Mutating an antibody Fv against a bacterial plasmid stabilization system protein

The target is a bacterial plasmid stabilization system protein: MKLNFMYEIRFSGAKAKKDFKNLLKKCNSNVKRRLEDRLKKSPYLSANYSDQLSKIEKKQAYFCYPLSGSNRILYIVIEEAKTVMIFFSGNDDAEQRFLKFHGKKKVNL

The starting Fv, with VH and VL each numbered sequentially: VH: QVQLVQSGAEVKKPGSSVKVSCKASGYNFLYFEMHWVRQAPGQGLEWIGYIDPADGETEYNQKFKDKATITADESTNTAYMELSSLRSEDTAVYYCARRAQGLAYWGQGTLVTVSS VL: DIQMTQSPSTLSASVGDRVTITCSASSSSDDFHWYQQKPGKAPKLLIYTVSNLQSGVPARFSGSGSGTEFTLTISSLQPDDFATYYCHQRYNNLNTFGQGTKVEVK

Co-folded model of the target and the binder:
Amino acid sequence: MKLNFMYEIRFSGAKAKKDFKNLLKKCNSNVKRRLEDRLKKSPYLSANYSDQLSKIEKKQAYFCYPLSGSNRILYIVIEEAKTVMIFFSGNDDAEQRFLKFHGKKKVNL
Amino acid sequence: QVQLVQSGAEVKKPGSSVKVSCKASGYNFLYFEMHWVRQAPGQGLEWIGYIDPADGETEYNQKFKDKATITADESTNTAYMELSSLRSEDTAVYYCARRAQGLAYWGQGTLVTVSS
Amino acid sequence: DIQMTQSPSTLSASVGDRVTITCSASSSSDDFHWYQQKPGKAPKLLIYTVSNLQSGVPARFSGSGSGTEFTLTISSLQPDDFATYYCHQRYNNLNTFGQGTKVEVK
């Protein structure tokens, strides 16, 4: 049984899109295919992520797709639009800087 | 709830220009492409182009490449389409629509009438 | 450039009929959608990505096909279904609508 791509990948902004594309350049084709399959077919199967970013705006499930080298992709699923919205791509150091910046400001994801 | 509210009807003379606005609410404006589609009286739908507000990327139907300019202002959650060098055949209803795979949400339409 | 041929252009039908509308595209893409439009109203998305029913759309609507050939089916036409229907394909970020099919009372 083949699942159709049910979800479309979108980005929270230009930086999120650029960082995602740069991260993918480091991935082989098998990693890219598995990532695409997860995000477009079964995005809810990824690990839940801390909802620190969501406690100001709304209750939203946040997801983490881990990659090698401590890299990860953080996203939400906008079910009404069948959309995976990626808001962060990078390693754990970059993630800590991202969280520190957004922890001081209201995050509208 | 998602809403797209367009500017009001316009009556224009040939050779002039018009700028139609589409104000979005009920979602994060940067997350989705905004498309523009026209419909001349009694005719079908005709795709004009889109903008991705996240990075400003645009794409146009070749027919409209020298006619339409699509922009977005994230500070006001508003997309714009400017039509230049208007001719009578540009008389149509112009819609904005938010893409979420298909075009799931549409504005109410803006009638642009071009007559002398 | 996507060339799109939608048929028929007009279809006369009665309540309860099974209605089938087809689209042929010059480009192969499953980024393909169906819309309903009634006079004086904006189009309404019915089916996205070939076969997925948009929220709030009755189950009598279904979509099928792949690549270059696509079909919209209304299993049992209702009075609310007399309208004009458009197909739409995206290929390499270019978009094209079919010319429309008017479904009218027989």

All structures and effects here are computed predictions, and none has been confirmed by experiment.

The first variant is VH Y31→G/R98→P, and computed binding goes down sharply. In the starting design, VH Y31 lies against target S12, I78, M85 and L109, while VH R98 forms a salt bridge with target E80. The variant cannot be placed reliably on the target. Glycine removes the ring, and proline removes the charge and constrains the CDR-H3 backbone, so either could be responsible.

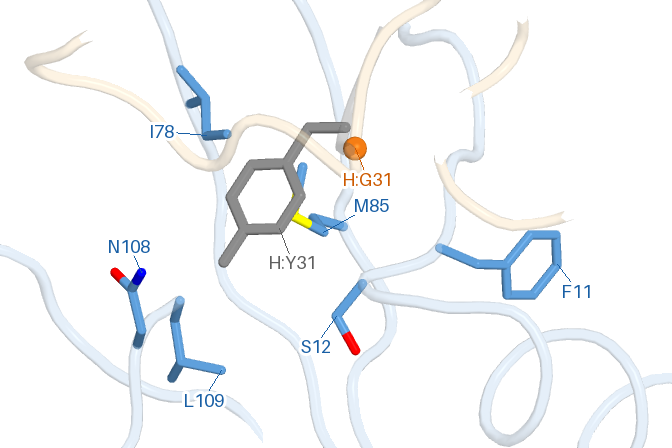
VH Y31→G near target S12, I78, M85 and L109, with the old side chain in gray, the new residue in orange and the target in blue. Only one of the repeated predictions is pictured each time, with dashes for its possible hydrogen bonds; the text follows the consensus of the predictions, so the two can differ.

VH D52→F/VL T49→N gives a better predicted binder. VH F52 gives up the aspartate's salt bridge to target R10 and instead rests against R10 and M85, plausible partners for a ring that can meet both a guanidinium group and a nonpolar side chain. The pose shifts: VH Y50 gains a hydrogen bond to target R10, and VH Y31 reaches target I76 while losing S12 and its backbone bond to R10. VL position 49 has no consistent contact before or after, which points to the phenylalanine without proving it. Both mutations are kept as the running best.

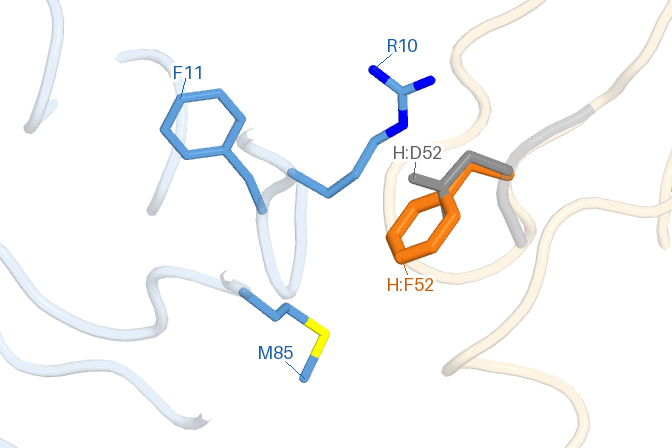
VH D52→F beside target R10 and M85, with the old binder laid onto the new pose.

With VH E57→D/VL D31→Y, the modelled interaction gets stronger. The shorter acid at VH 57 switches its salt bridge from target K17 to R10. VL D31 had no lasting contact, whereas the tyrosine lies against target F5 and hydrogen bonds to the backbone of M6. VL D30 also moves onto target F5 and away from the like charge of E8. Another acid on R10 and a wider VL footprint could both help, and both mutations join the running best.

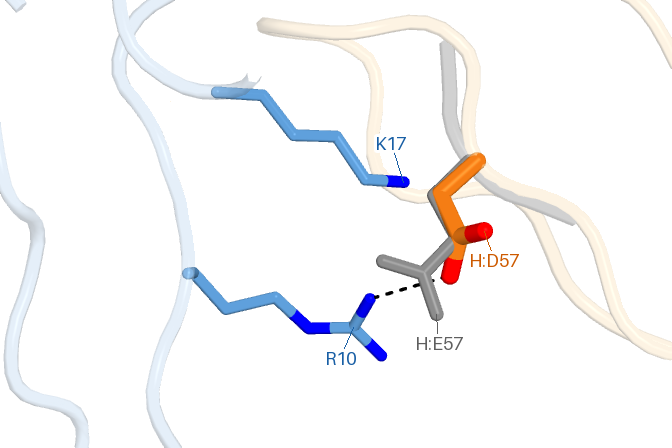
VH E57→D with target R10 and K17.

VH R99→N/Q101→H underperforms badly in silico. VH R99 forms a salt bridge with target E8 and a hydrogen bond to the backbone of A81, and VH Q101 sits against target K82. No dependable pose emerges for the variant. Asparagine is short and neutral, so it probably cannot replace those links, though the stiffer histidine may contribute too.

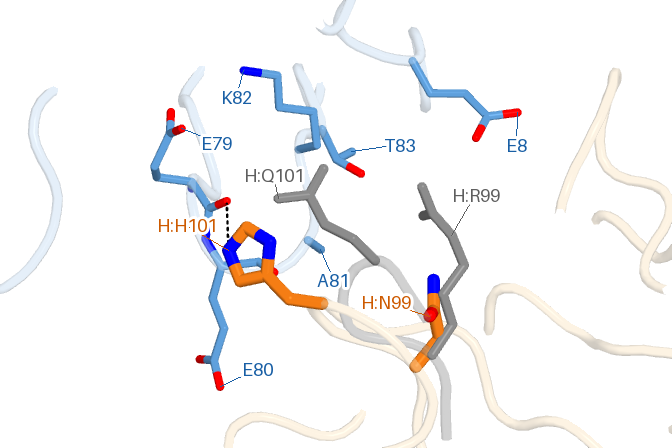
VH R99→N/Q101→H near target E8, A81 and K82.

For VH Y31→I/R98→S, computed binding goes down a long way. VH Y31 in the running best covers target I76, I78, M85 and L109 and hydrogen bonds to the L109 backbone. Isoleucine is hydrophobic but lacks that reach and a polar tip, while serine cannot keep the salt bridge from VH 98 to target E80. The complex is too uncertain to show which loss matters more.

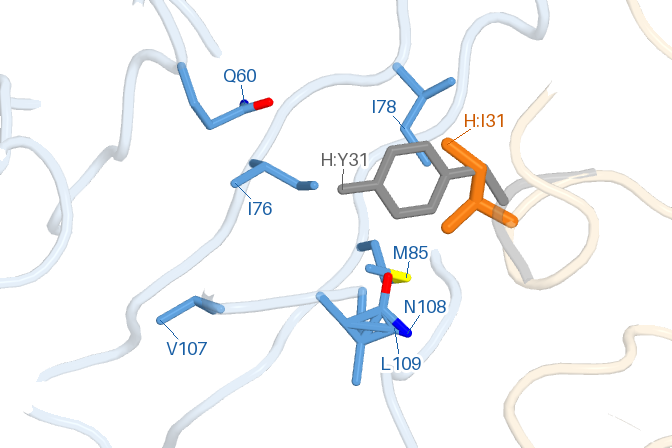
VH Y31→I near target I76, I78, M85 and L109, with the variant laid onto the earlier design's pose.

VH D55→V/VL Y31→F makes a much poorer predicted binder. VH V55 keeps the contact with target G13 and adds F11. VL F31 stays on target F5 but, lacking a hydroxyl, loses the hydrogen bond to the M6 backbone. Elsewhere, VH D57 loses its salt bridge to target R10 and VH Y31 lets go of target L109. These losses across the interface may explain more than either local change.

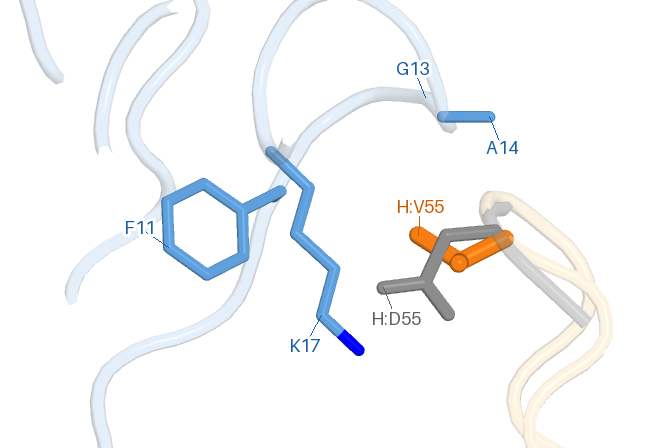
VH D55→V beside target F11, G13, A14 and K17.

The modelled interaction gets far weaker with VH F32→V/VL D30→T. VH F32 spans target I78, E80 and A81, and VL D30 touches target F5. The variant has no trustworthy placement, so its contacts are unknown. Valine is likely too small to cover what the ring did, but the threonine's share cannot be separated out.

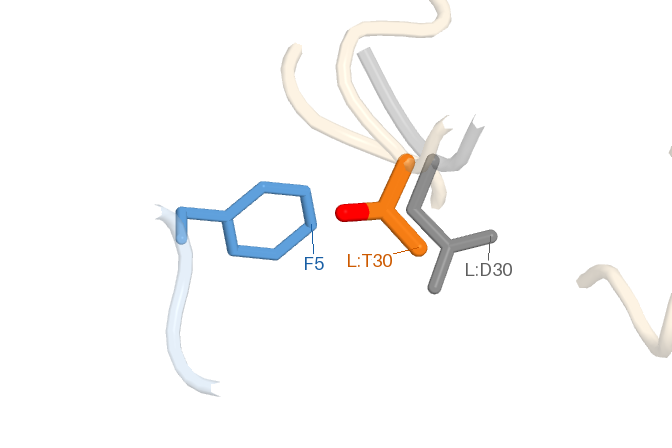
VL D30→T near target F5, with the variant laid onto the earlier design's pose.

Next, VH A54→T/VL R90→V sends computed binding down steeply. VH T54 touches target S12 just as alanine did. VL R90 had a salt bridge with target E8, despite sitting near the like charge of R10, and valine makes no sustained contact. VL D30 and Y31 also come off target F5. My inference is that the arginine helps hold VL against this edge of the target.

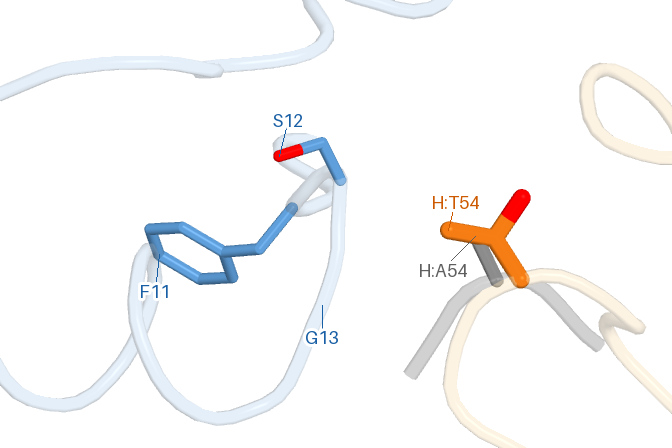
VH A54→T next to target F11, S12 and G13.

VH L30→V/R98→S underperforms the running best by a wide margin in silico. VH L30 only grazes target N108, and neither new residue keeps a regular contact. The salt bridge from VH R98 to target E80 disappears, and VH Y31 no longer lies against target L109. Since position 30 had so little contact to lose, the missing salt bridge is the likelier cause.

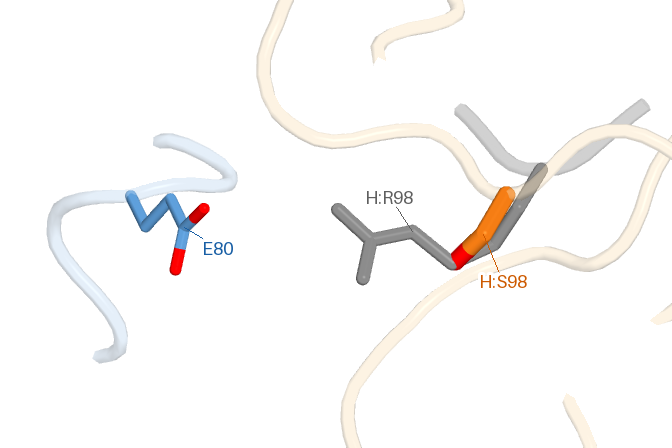
VH R98→S and target E80.

VH F32→I/D55→L is a far poorer predicted binder. It replaces the ring on target I78, E80 and A81 and the acid beside target G13, and leaves the binding pose unresolved. Both positions have now taken aliphatic residues twice, each time with a large drop. That suggests a need for a broad ring at VH 32 and a polar residue at VH 55, although neither was changed alone.

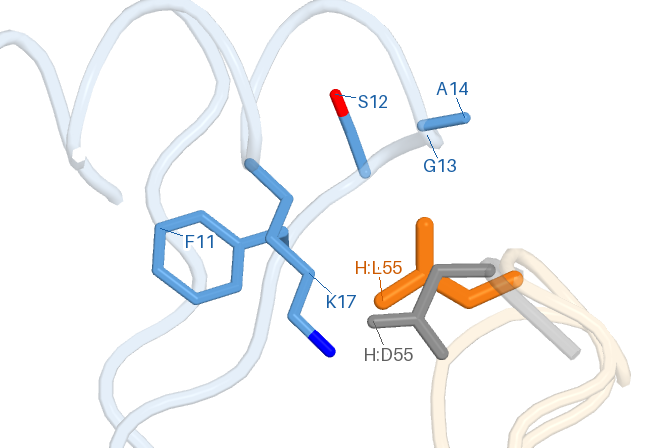
VH D55→L beside target F11, G13, A14 and K17.

With VH L30→H/VL N49→L, computed binding goes down. VH H30 touches target M85 and N108, more than leucine managed. VL N49 contacts target F5 in the running best, and leucine does the same. VH Q101 even gains a backbone hydrogen bond with target E80, so the contacts do not explain the decline.

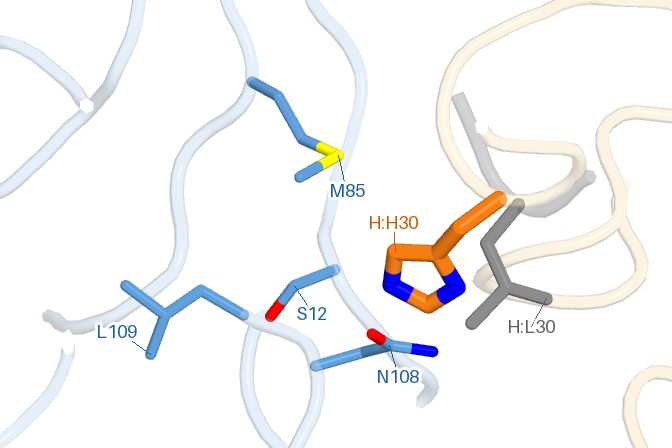
VH L30→H near target M85 and N108.

The modelled interaction gets weaker with VH L30→F/F52→L. VH F30 reaches target S12 and N108. VH L52 keeps target R10 but loses M85, which VH A54 picks up, and VH Y50 loses its hydrogen bond to R10. This fits the idea that a ring at VH 52 supports the group around R10, though the added bulk at VH 30 could also carry a cost.

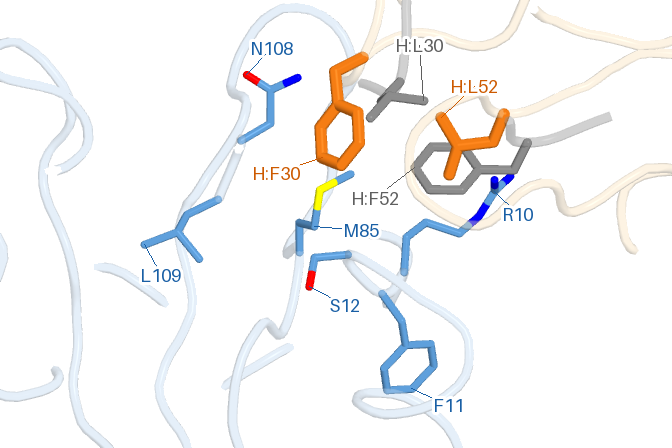
VH L30→F/F52→L with target R10, S12, M85 and N108.

VH R98→H/A100→Y underperforms heavily in silico. Both original residues meet target E80, the arginine through a salt bridge and the alanine by direct contact. The variant settles into no credible pose. Histidine is shorter than arginine and mostly neutral, and tyrosine may crowd a space that suited a methyl group.

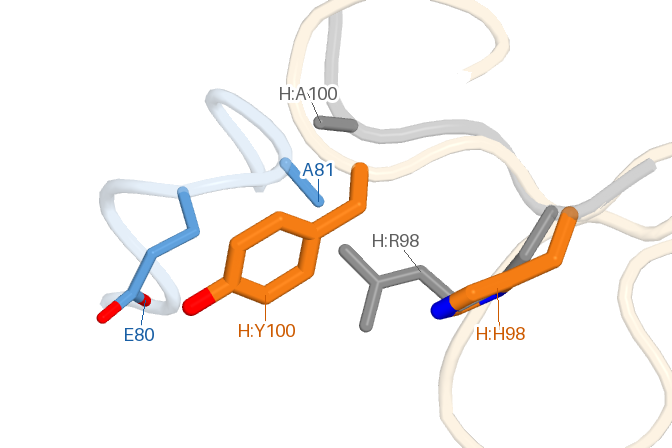
VH R98→H/A100→Y near target E80 and A81.

VH Y31→R/VL Y31→R leaves computed binding essentially unchanged. VH R31 loses target I76 and M85, but keeps I78, L109 and the bond to the L109 backbone, and adds a hydrogen bond to Q60. VL R31 leaves target F5, keeps the bond to the M6 backbone and gains a salt bridge with E8. Arginine's long stem and hydrogen-bonding tip seem able to cover much of tyrosine's job, though a gain at one site could hide a loss at the other. The running best keeps both tyrosines.

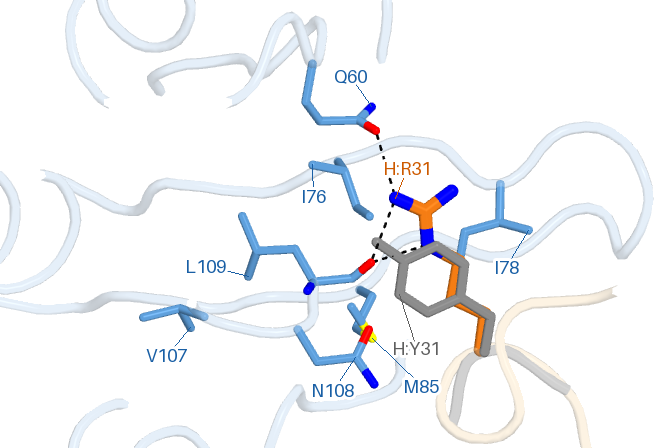
VH Y31→R among target Q60, I76, I78, M85 and L109.

VH R99→K/VL Y31→W outperforms the running best in silico. VH K99 preserves the salt bridge to target E8 and the hydrogen bond to the A81 backbone. VL W31 gives up target F5 and the M6 backbone bond, and spreads across M6, E8 and K82 instead, so that bond appears dispensable. VH Y50 also settles against target R10. The broader indole is the more visible change, but the lysine may share the credit. Both are kept.

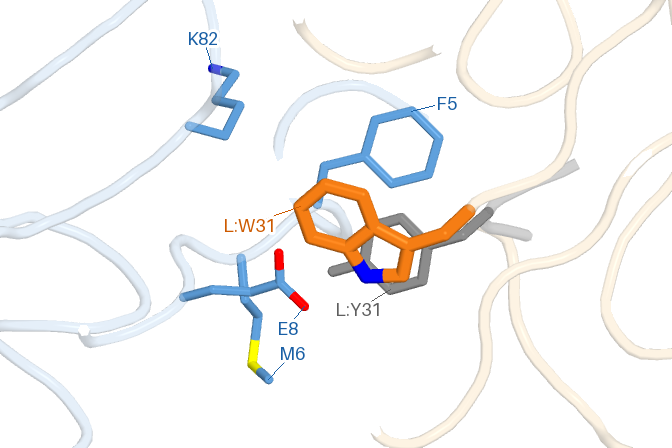
VL Y31→W with target F5, M6, E8 and K82.

That variant is the overall best. It carries VH D52→F/E57→D/R99→K and VL D31→W/T49→N, and is a far better predicted binder than the start, with a confidently modelled interface.

Its sequence is: VH: QVQLVQSGAEVKKPGSSVKVSCKASGYNFLYFEMHWVRQAPGQGLEWIGYIFPADGDTEYNQKFKDKATITADESTNTAYMELSSLRSEDTAVYYCARKAQGLAYWGQGTLVTVSS VL: DIQMTQSPSTLSASVGDRVTITCSASSSSDWFHWYQQKPGKAPKLLIYNVSNLQSGVPARFSGSGSGTEFTLTISSLQPDDFATYYCHQRYNNLNTFGQGTKVEVK

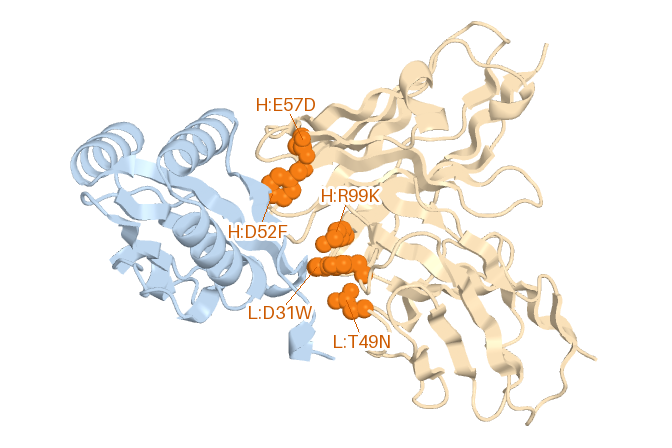
The final complex, with the target in pale blue, the binder in pale orange and the side chains that differ from the start as orange spheres.

Bearing in mind that every variant changed two residues, the predictions favor positive charges facing the target's acids: arginine at VH 98 for E80, and lysine or arginine at VH 99 plus arginine at VL 90 for E8. Every variant that removed one of these charges had much weaker predicted binding. Around target R10, they favor a mix of acids (VH E33 and D57) and rings (VH Y50 and F52).

They also favor large side chains on the neighboring surfaces. The patch of target I76, I78, M85 and L109 suits tyrosine at VH 31, with arginine a possible alternative, and VH F32 extends that coverage to target E80 and A81. At VL 31, tryptophan across target M6, E8 and K82 features in the best-predicted design.

The changes to avoid, as far as these predictions go, are smaller side chains at VH 31, 32 or 52, aliphatic residues in place of VH D55, and probably bulk at VH 100. Extra contacts from a ring at VH 30 brought no predicted benefit in either pairing.